# Mutating a minibinder against Sec8

The surface of Sec8 that this binder covers is mostly helical: a stretch of nonpolar and aromatic side chains with charged residues along its edges. The target is the exocyst complex component from asterids, possibly just one domain of it, and the binder is a 63-residue, three-helix miniprotein.

Target sequence: MATREYLEDQDAEEPDDYVISLITQITRRDEVIAPFIAPTKRNYVFGGICAVASHASIKALAEMKQINLFGVQQICRNTIALEQALSAIPSIDSESVQTKLDHVRTYYELLNLPVEALFAFITEHDSLFTPIEYYNLLKVQVPGREVPDDAKARMADILPV

Starting binder: MSPEERERRRREALFSPEGLRRFQEEAARRLAERPGNLGEALQIILEVWDERGAEELERLRRR

This is the structural model for those sequences.
């Protein structure tokens, strides 16, 4: 599966089926281990799962050919569903889960900004995402996936090396 | 050993400090080698979970 596209022609009301399936599998594994594994180890494991989910969701934009407004909404819906499932695990640090998955939603919602608002955001929050992560936001929005030289230069002036 | 004891030892082996470290290392290796999205990444984690549990128990049996 080399390429992903999120081109929705309307707002869907449910998470993607694959997300629902993964939530079920995660919940089943927690039910099996919950009586036998200390809460701190469960928090560590599910915090690690959450961190992987956050990183993978942001990294996926690098491989994405196209995405539209409804696609952004669908990705955000998927992360909300995962957040709700992980936060329902007893003794979990739900604030940590929320923080990690809010990071994904913040990232994808930047695609809804006009280019000037995006650069203002990057200037004010230069450490929130890495330079390559910010570059990928510009890249997915342009035809041919080539960021113009003036936008590249402008980004280099704002971001740390 | 009884089925209950085997399952207990499997869980203890997987979630021991060394078992968890090996879990994280294998997961990181597989994740770094593949282009991935949320679904692929989480599926890799679940596969490593199942495989490491079995391998950690087998490692203890051989000692």
């Amino acid at each position: 599966m080399a390429t992903r596209e999120y081109l929705e022609d309307q707002d869907a009301e449910e998470p993607d089926d694959y997300v629902i399936s993964l939530i079920t599998q995660i919940t089943r594994r927690d039910e099996v281990i919950a009586p036998f594994i200390a809460p701190t180890k469960r928090n560590y494991v599910f915090g690690g799962i959450c961190a992987v989910a956050s990183h993978a969701s942001i990294k996926a934009l690098a491989e994405m050919k196209q995405i539209n407004l409804f696609g952004v909404q669908q990705i955000c819906r998927n992360t909300i569903a995962l957040e709700q499932a992980l936060s329902a695990i007893p003794s979990i640090d739900s604030e940590s889960v929320q923080t990690k998955l809010d990071h994904v939603r913040t990232y994808y919602e930047l695609l809804n900004l006009p280019v000037e608002a995006l650069f203002a955001f990057i200037t004010e929050h230069d450490s929130l995402f890495t330079p390559i992560e910010y570059y990928n936001l510009l890249k997915v929005q342009v035809p041919g996936r080539e960021v113009p030289d003036d936008a590249k230069a402008r980004m280099a002036d704002i971001l740390p090396v | 050993m009884s089925p209950e004891e085997r399952e207990r030892r499997r869980r203890e082996a997987l979630f021991s400090p060394e078992g968890l470290r090996r879990f994280q290392e294998e997961a990181a290796r597989r994740l770094a080698e593949r282009p991935g999205n949320l679904g692929e990444a989480l599926q890799i984690i679940l596969e490593v979970w199942d495989e490491r549990g079995a391998e950690e128990l087998e490692r203890l049996r051989r000692r």

Every structure and outcome here is computed by a prediction model, and none comes from an experiment. Each step mutates the current lead, the best design so far, and is compared with it.

## Step 1: I45A

Binder I45, in helix 3, rests against target I49 and V52. Cutting it back to alanine lowers predicted affinity, and the model can no longer place the binder reliably. Alanine is probably too short to cover this nonpolar patch, so isoleucine stays.

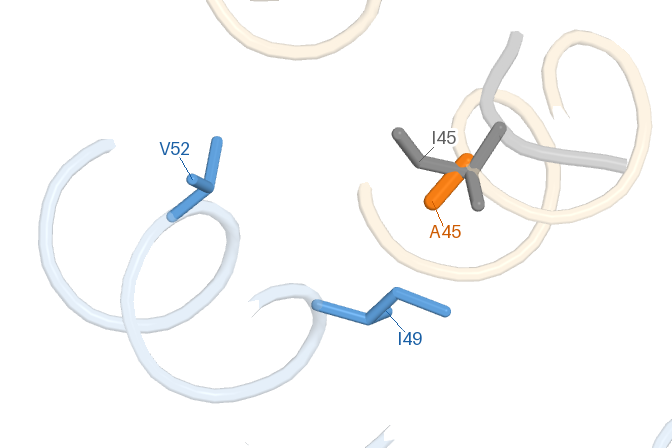
I45A beside target I49 and V52, with the old side chain gray, the new one orange and target residues blue. Dashes in these pictures mark polar contacts in a single prediction; the description keeps to bonds found in a majority of the models.

## Step 2: P35N

Binder P35 lies in the loop before helix 3, against target E63. With asparagine, the predicted effect is negative and the binding position becomes uncertain. Proline restricts the backbone, so it may hold this loop in a useful shape.

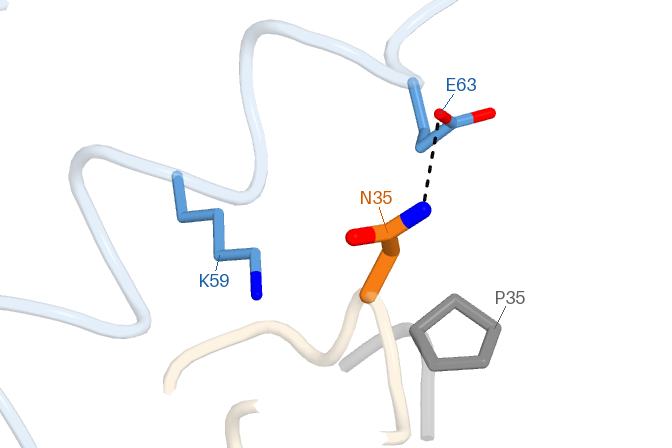
P35N with target K59 and E63.

## Step 3: G39L/A41W

In binder helix 3, G39 grazes target Y18 and L22, while A41 grazes target V52 and A56. Enlarging both gives lower predicted affinity and no dependable complex. Crowding is plausible, though either mutation could be responsible.

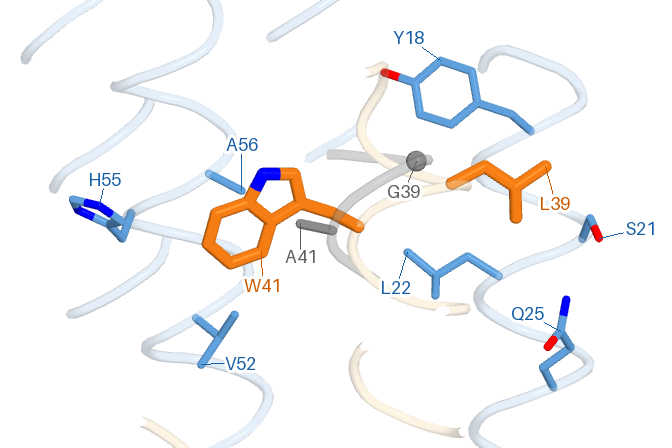
G39L/A41W near target Y18, L22, V52 and A56.

## Step 4: D50Q

Binder D50, in helix 3, forms a salt bridge with target R29. The predicted effect of glutamine is negative, with no trustworthy placement. An amide can hydrogen-bond but cannot offset arginine's charge, which suggests that the charge matters.

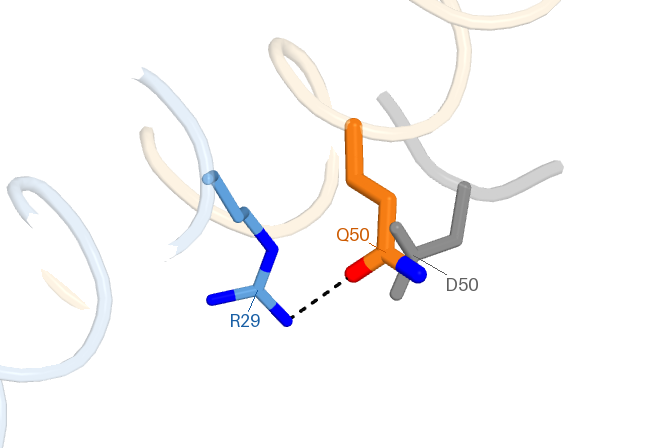
D50Q beside target R29.

## Step 5: Q43L

Binder Q43, also in helix 3, lightly contacts target L22 and Q25. Predicted affinity is lower with leucine, and the arrangement is again unresolved. The target's glutamine may prefer a neighbor that can hydrogen-bond.

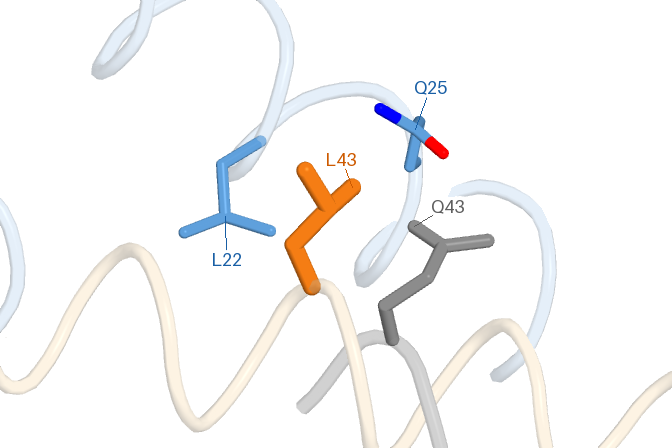
Q43L with target L22 and Q25.

## Step 6: A41L

This step changes only binder A41, at the fringe of target V52 and A56. The predicted effect is negative, and the model cannot settle on a complex. Together with step 3, this suggests little room beyond a methyl group.

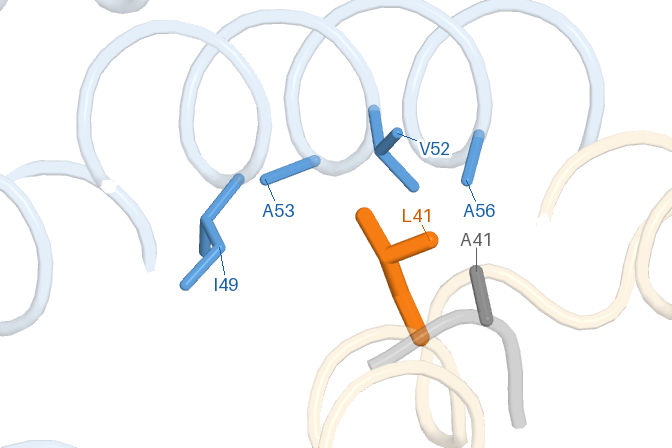
A41L laid onto the earlier design's pose, near target I49, V52, A53 and A56.

## Step 7: Q24L/G36Y

Binder Q24, in helix 2, lies against target Y44 and hydrogen-bonds to it; binder G36, in the loop, skims target A56 and A60. Predicted affinity is higher, and the pair becomes the current lead.

L24 gives up the hydrogen bond but covers target Y44 and G48, where the absence of a side chain may welcome a nonpolar neighbor. Binder Y36 only brushes target A56, S57 and A60, while binder W49 gains target F46. Neither mutation can be credited alone.

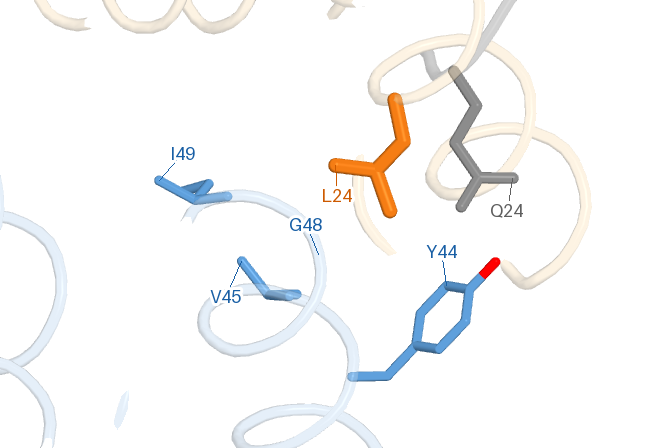
Q24L with target Y44, V45, G48 and I49.

## Step 8: L31Y

Binder L31, in helix 2, leans on target V52. Tyrosine has a negative predicted effect. It still reaches that valine, but binder P35 loses target E63, so the larger ring may displace the nearby loop. Leucine is retained.

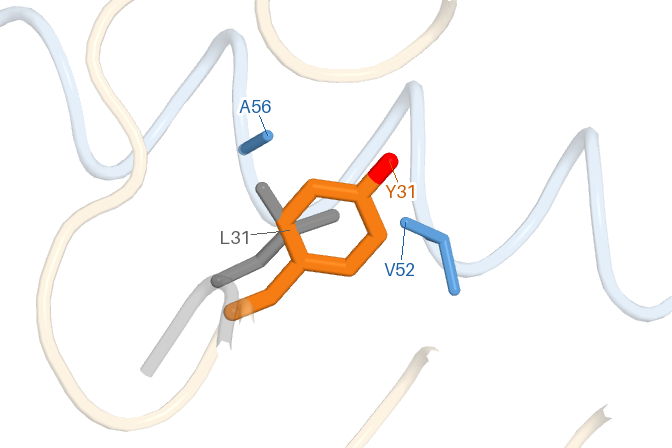
L31Y near target V52 and A56.

## Step 9: A28R

Binder A28, in helix 2, makes only glancing contact with target V52. Arginine gives higher predicted affinity and joins the current lead.

Its own contact stays marginal, so it offers no direct explanation. Elsewhere, binder F23 gains target V45 as binder W49 leaves it, and binder L42 and L46 reach target I26. The benefit may come from this resettling.

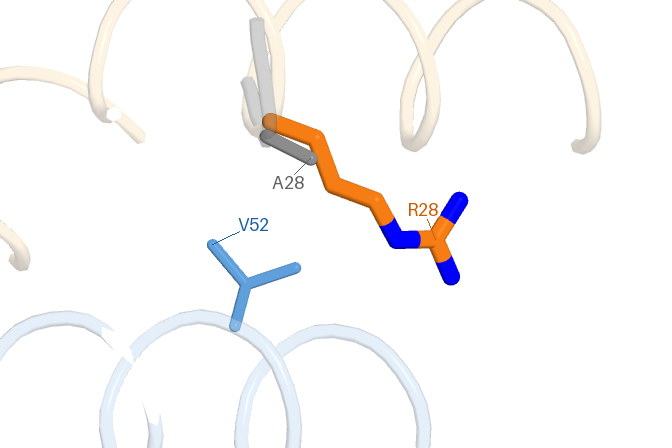
A28R beside target V52.

## Step 10: L38I

In the current lead, L38 of helix 3 sits against target N78 and T79. Its isomer isoleucine lowers predicted affinity. I38 meets target A53, S57 and L82 instead, while binder F23 loses target V45 and binder A32 loses a backbone hydrogen bond to target K59. Branching next to the backbone may fit poorly here.

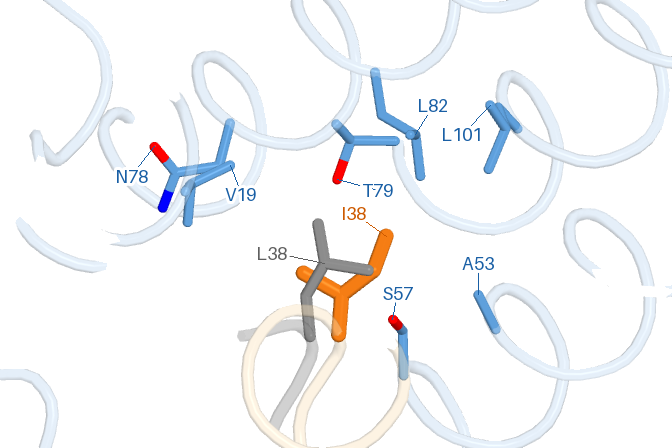
L38I among target A53, S57, N78, T79 and L82.

## Step 11: G39T

Binder G39 now skims target Y18, V19 and L22. With threonine, predicted affinity is much lower. T39 does press against target Y18, but binder A32 and P35 lose their contacts with target K59, and binder F23 leaves target V45. As step 3 hinted, a side chain here may obstruct close approach.

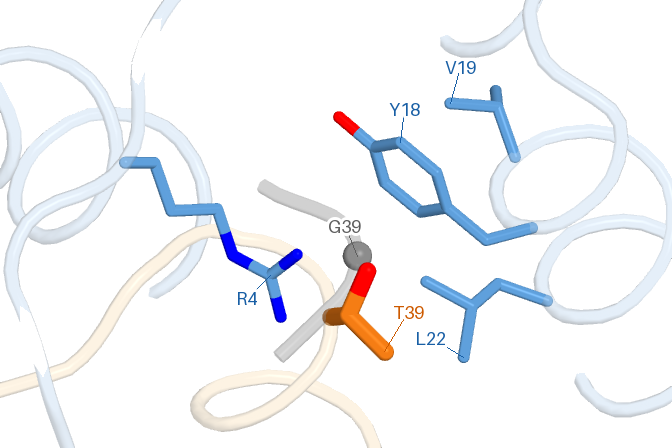
G39T with target R4, Y18, V19 and L22.

## Step 12: Y36G/L42I

Binder Y36 brushes target A56, S57 and A60, while L42 in helix 3 nestles against target L22, I26 and L82. The pair's predicted effect is negative. G36 remains peripheral, and I42 keeps leucine's partners and adds target A53. Binder L20, F23 and L24 lose target K41, V45 and Y44, respectively. Which mutation is responsible remains open.

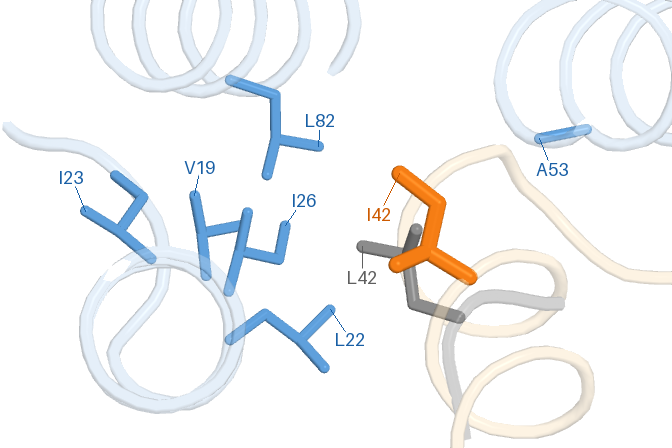
L42I among target L22, I26, A53 and L82.

## Step 13: F23L/W49V

Binder F23, in helix 2, covers target V45 and I49; binder W49, in helix 3, spans target R29, I33, F46 and I49. Replacing both leaves predicted affinity far lower, with no reliable binding position. The smaller side chains probably leave this broad patch underfilled, although their individual costs are unknown.

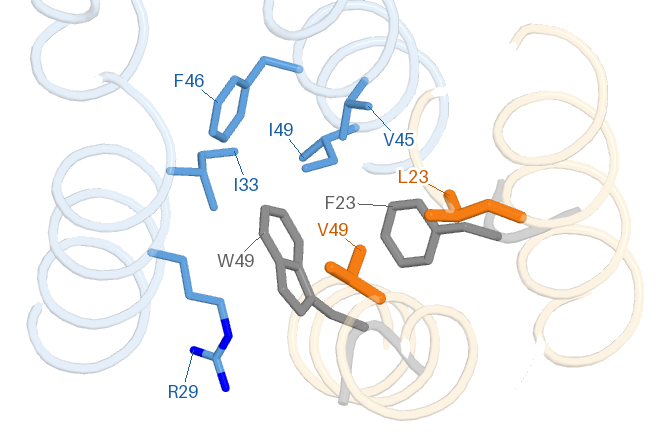
F23L/W49V with target R29, I33, V45, F46 and I49.

## Step 14: L38A

Here binder L38, next to target N78 and T79, becomes alanine. The predicted effect is strongly negative, and the model loses confidence in the complex. A methyl group presumably cannot fill the space that leucine occupies.

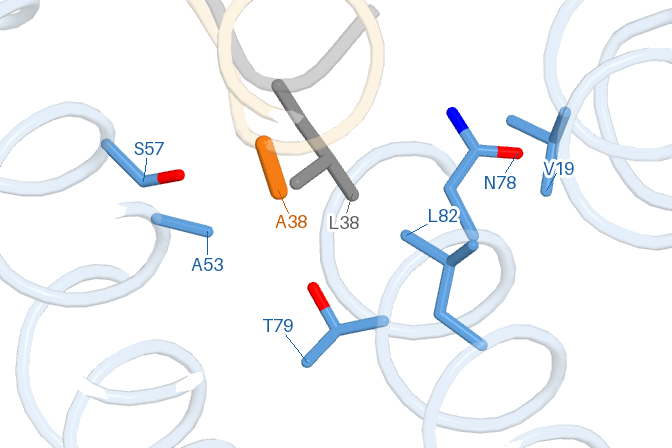
L38A near target A53, S57, N78, T79 and L82.

## Step 15: Y36I

Binder Y36, on the margin of target A56, S57 and A60, is changed by itself. Isoleucine yields lower predicted affinity. It grazes the same residues, and helix 2 sheds the same contacts as in step 12. Nonpolar character alone seems insufficient to replace tyrosine.

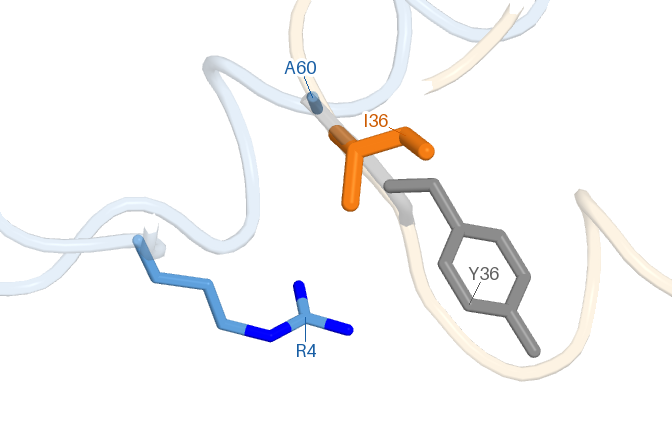
Y36I near target R4 and A60.

## Step 16: L38M

Methionine takes the place of binder L38 beside target N78 and T79. Predicted affinity is essentially unchanged, so the current lead keeps leucine. M38 contacts target A53; binder helix 1 gains contacts as helix 2 loses some. Across the variants, position 38 appears to want a long nonpolar side chain without a branch next to the backbone.

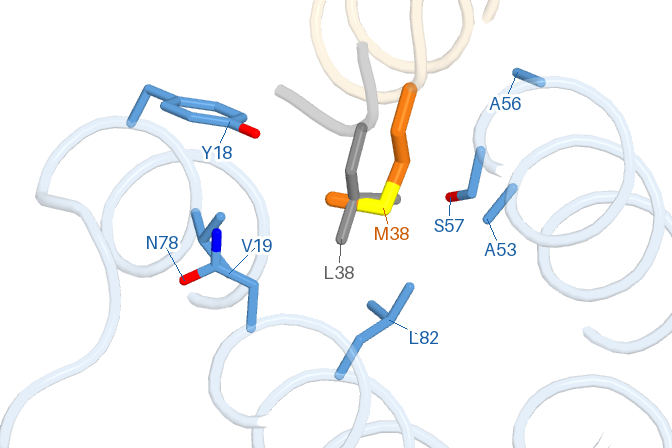
M38 replacing L38 near target A53, S57, N78 and L82.

## Step 17: Y36Q

Glutamine puts a polar group where binder Y36 skims target A56, S57 and A60. The predicted effect is negative. Local contacts stay light, and the helix 2 losses recur. Tyrosine is thus preferred to both isoleucine and glutamine, for reasons its own contacts do not reveal.

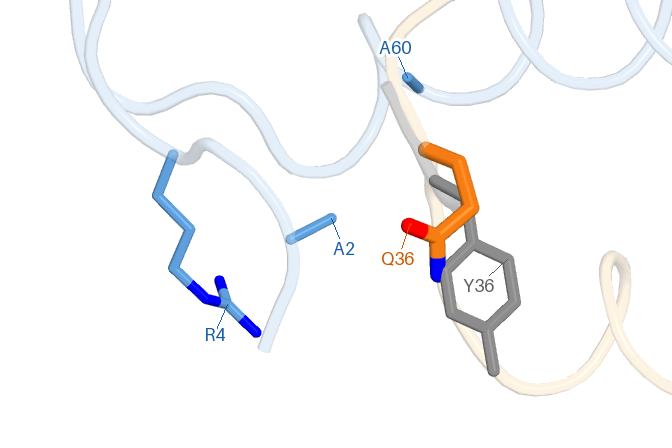
Y36Q near target A2, R4 and A60.

## Step 18: R11W

Binder R11, in helix 1, lies against target F36. Tryptophan gives much higher predicted affinity and becomes the current lead.

W11 spreads over target V32, I33, F36 and I37, and binder E7 and R8 also reach target F36. A broad aromatic ring likely buries this nonpolar patch better than a charged chain does. The helix 2 contacts lost in steps 12, 15 and 17 disappear here too, so their loss need not be harmful.

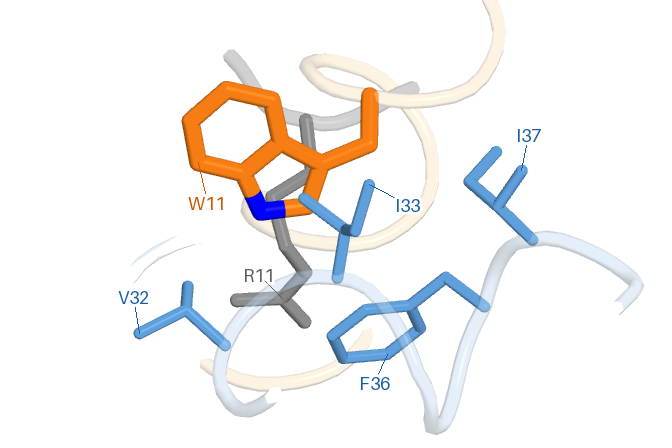
R11W against target V32, I33, F36 and I37.

## The resulting design

The best design overall carries R11W/Q24L/A28R/G36Y. Its predicted affinity is far higher than that of the starting binder, and its interface is modelled with confidence.

Final binder: MSPEERERRRWEALFSPEGLRRFLEEARRRLAERPYNLGEALQIILEVWDERGAEELERLRRR

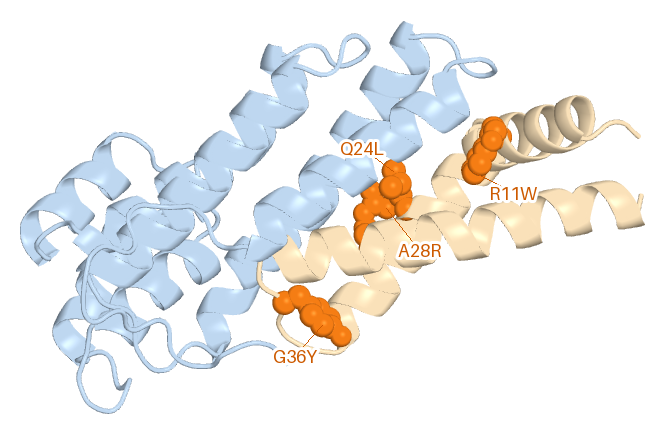
The final complex, with the target pale blue, the binder pale orange and the mutated side chains as orange spheres.

## What this target wants from a binder

The predictions favor broad nonpolar coverage. Binder W11 covers the patch around target F36, alongside binder F15, which was never varied. Binder F23 and W49, tested only together, place aromatic rings around target I49. Binder I45 and L31 supply aliphatic contacts, as does L24, introduced as part of a pair. Position 38 suits leucine or methionine; in the final model its leucine sits among target A53, S57, T79, L82 and L101.

At the polar edge, the predictions favor binder D50 opposite target R29, and binder Q43, which hydrogen-bonds to target Q25 in the final model. They also favor binder P35, Y36 and R28, whose contributions may be indirect.

The changes they disfavor are adding bulk at binder G39 or A41, putting tyrosine at 31 or isoleucine at 38, shrinking the large nonpolar side chains, and removing the negative charge facing target R29.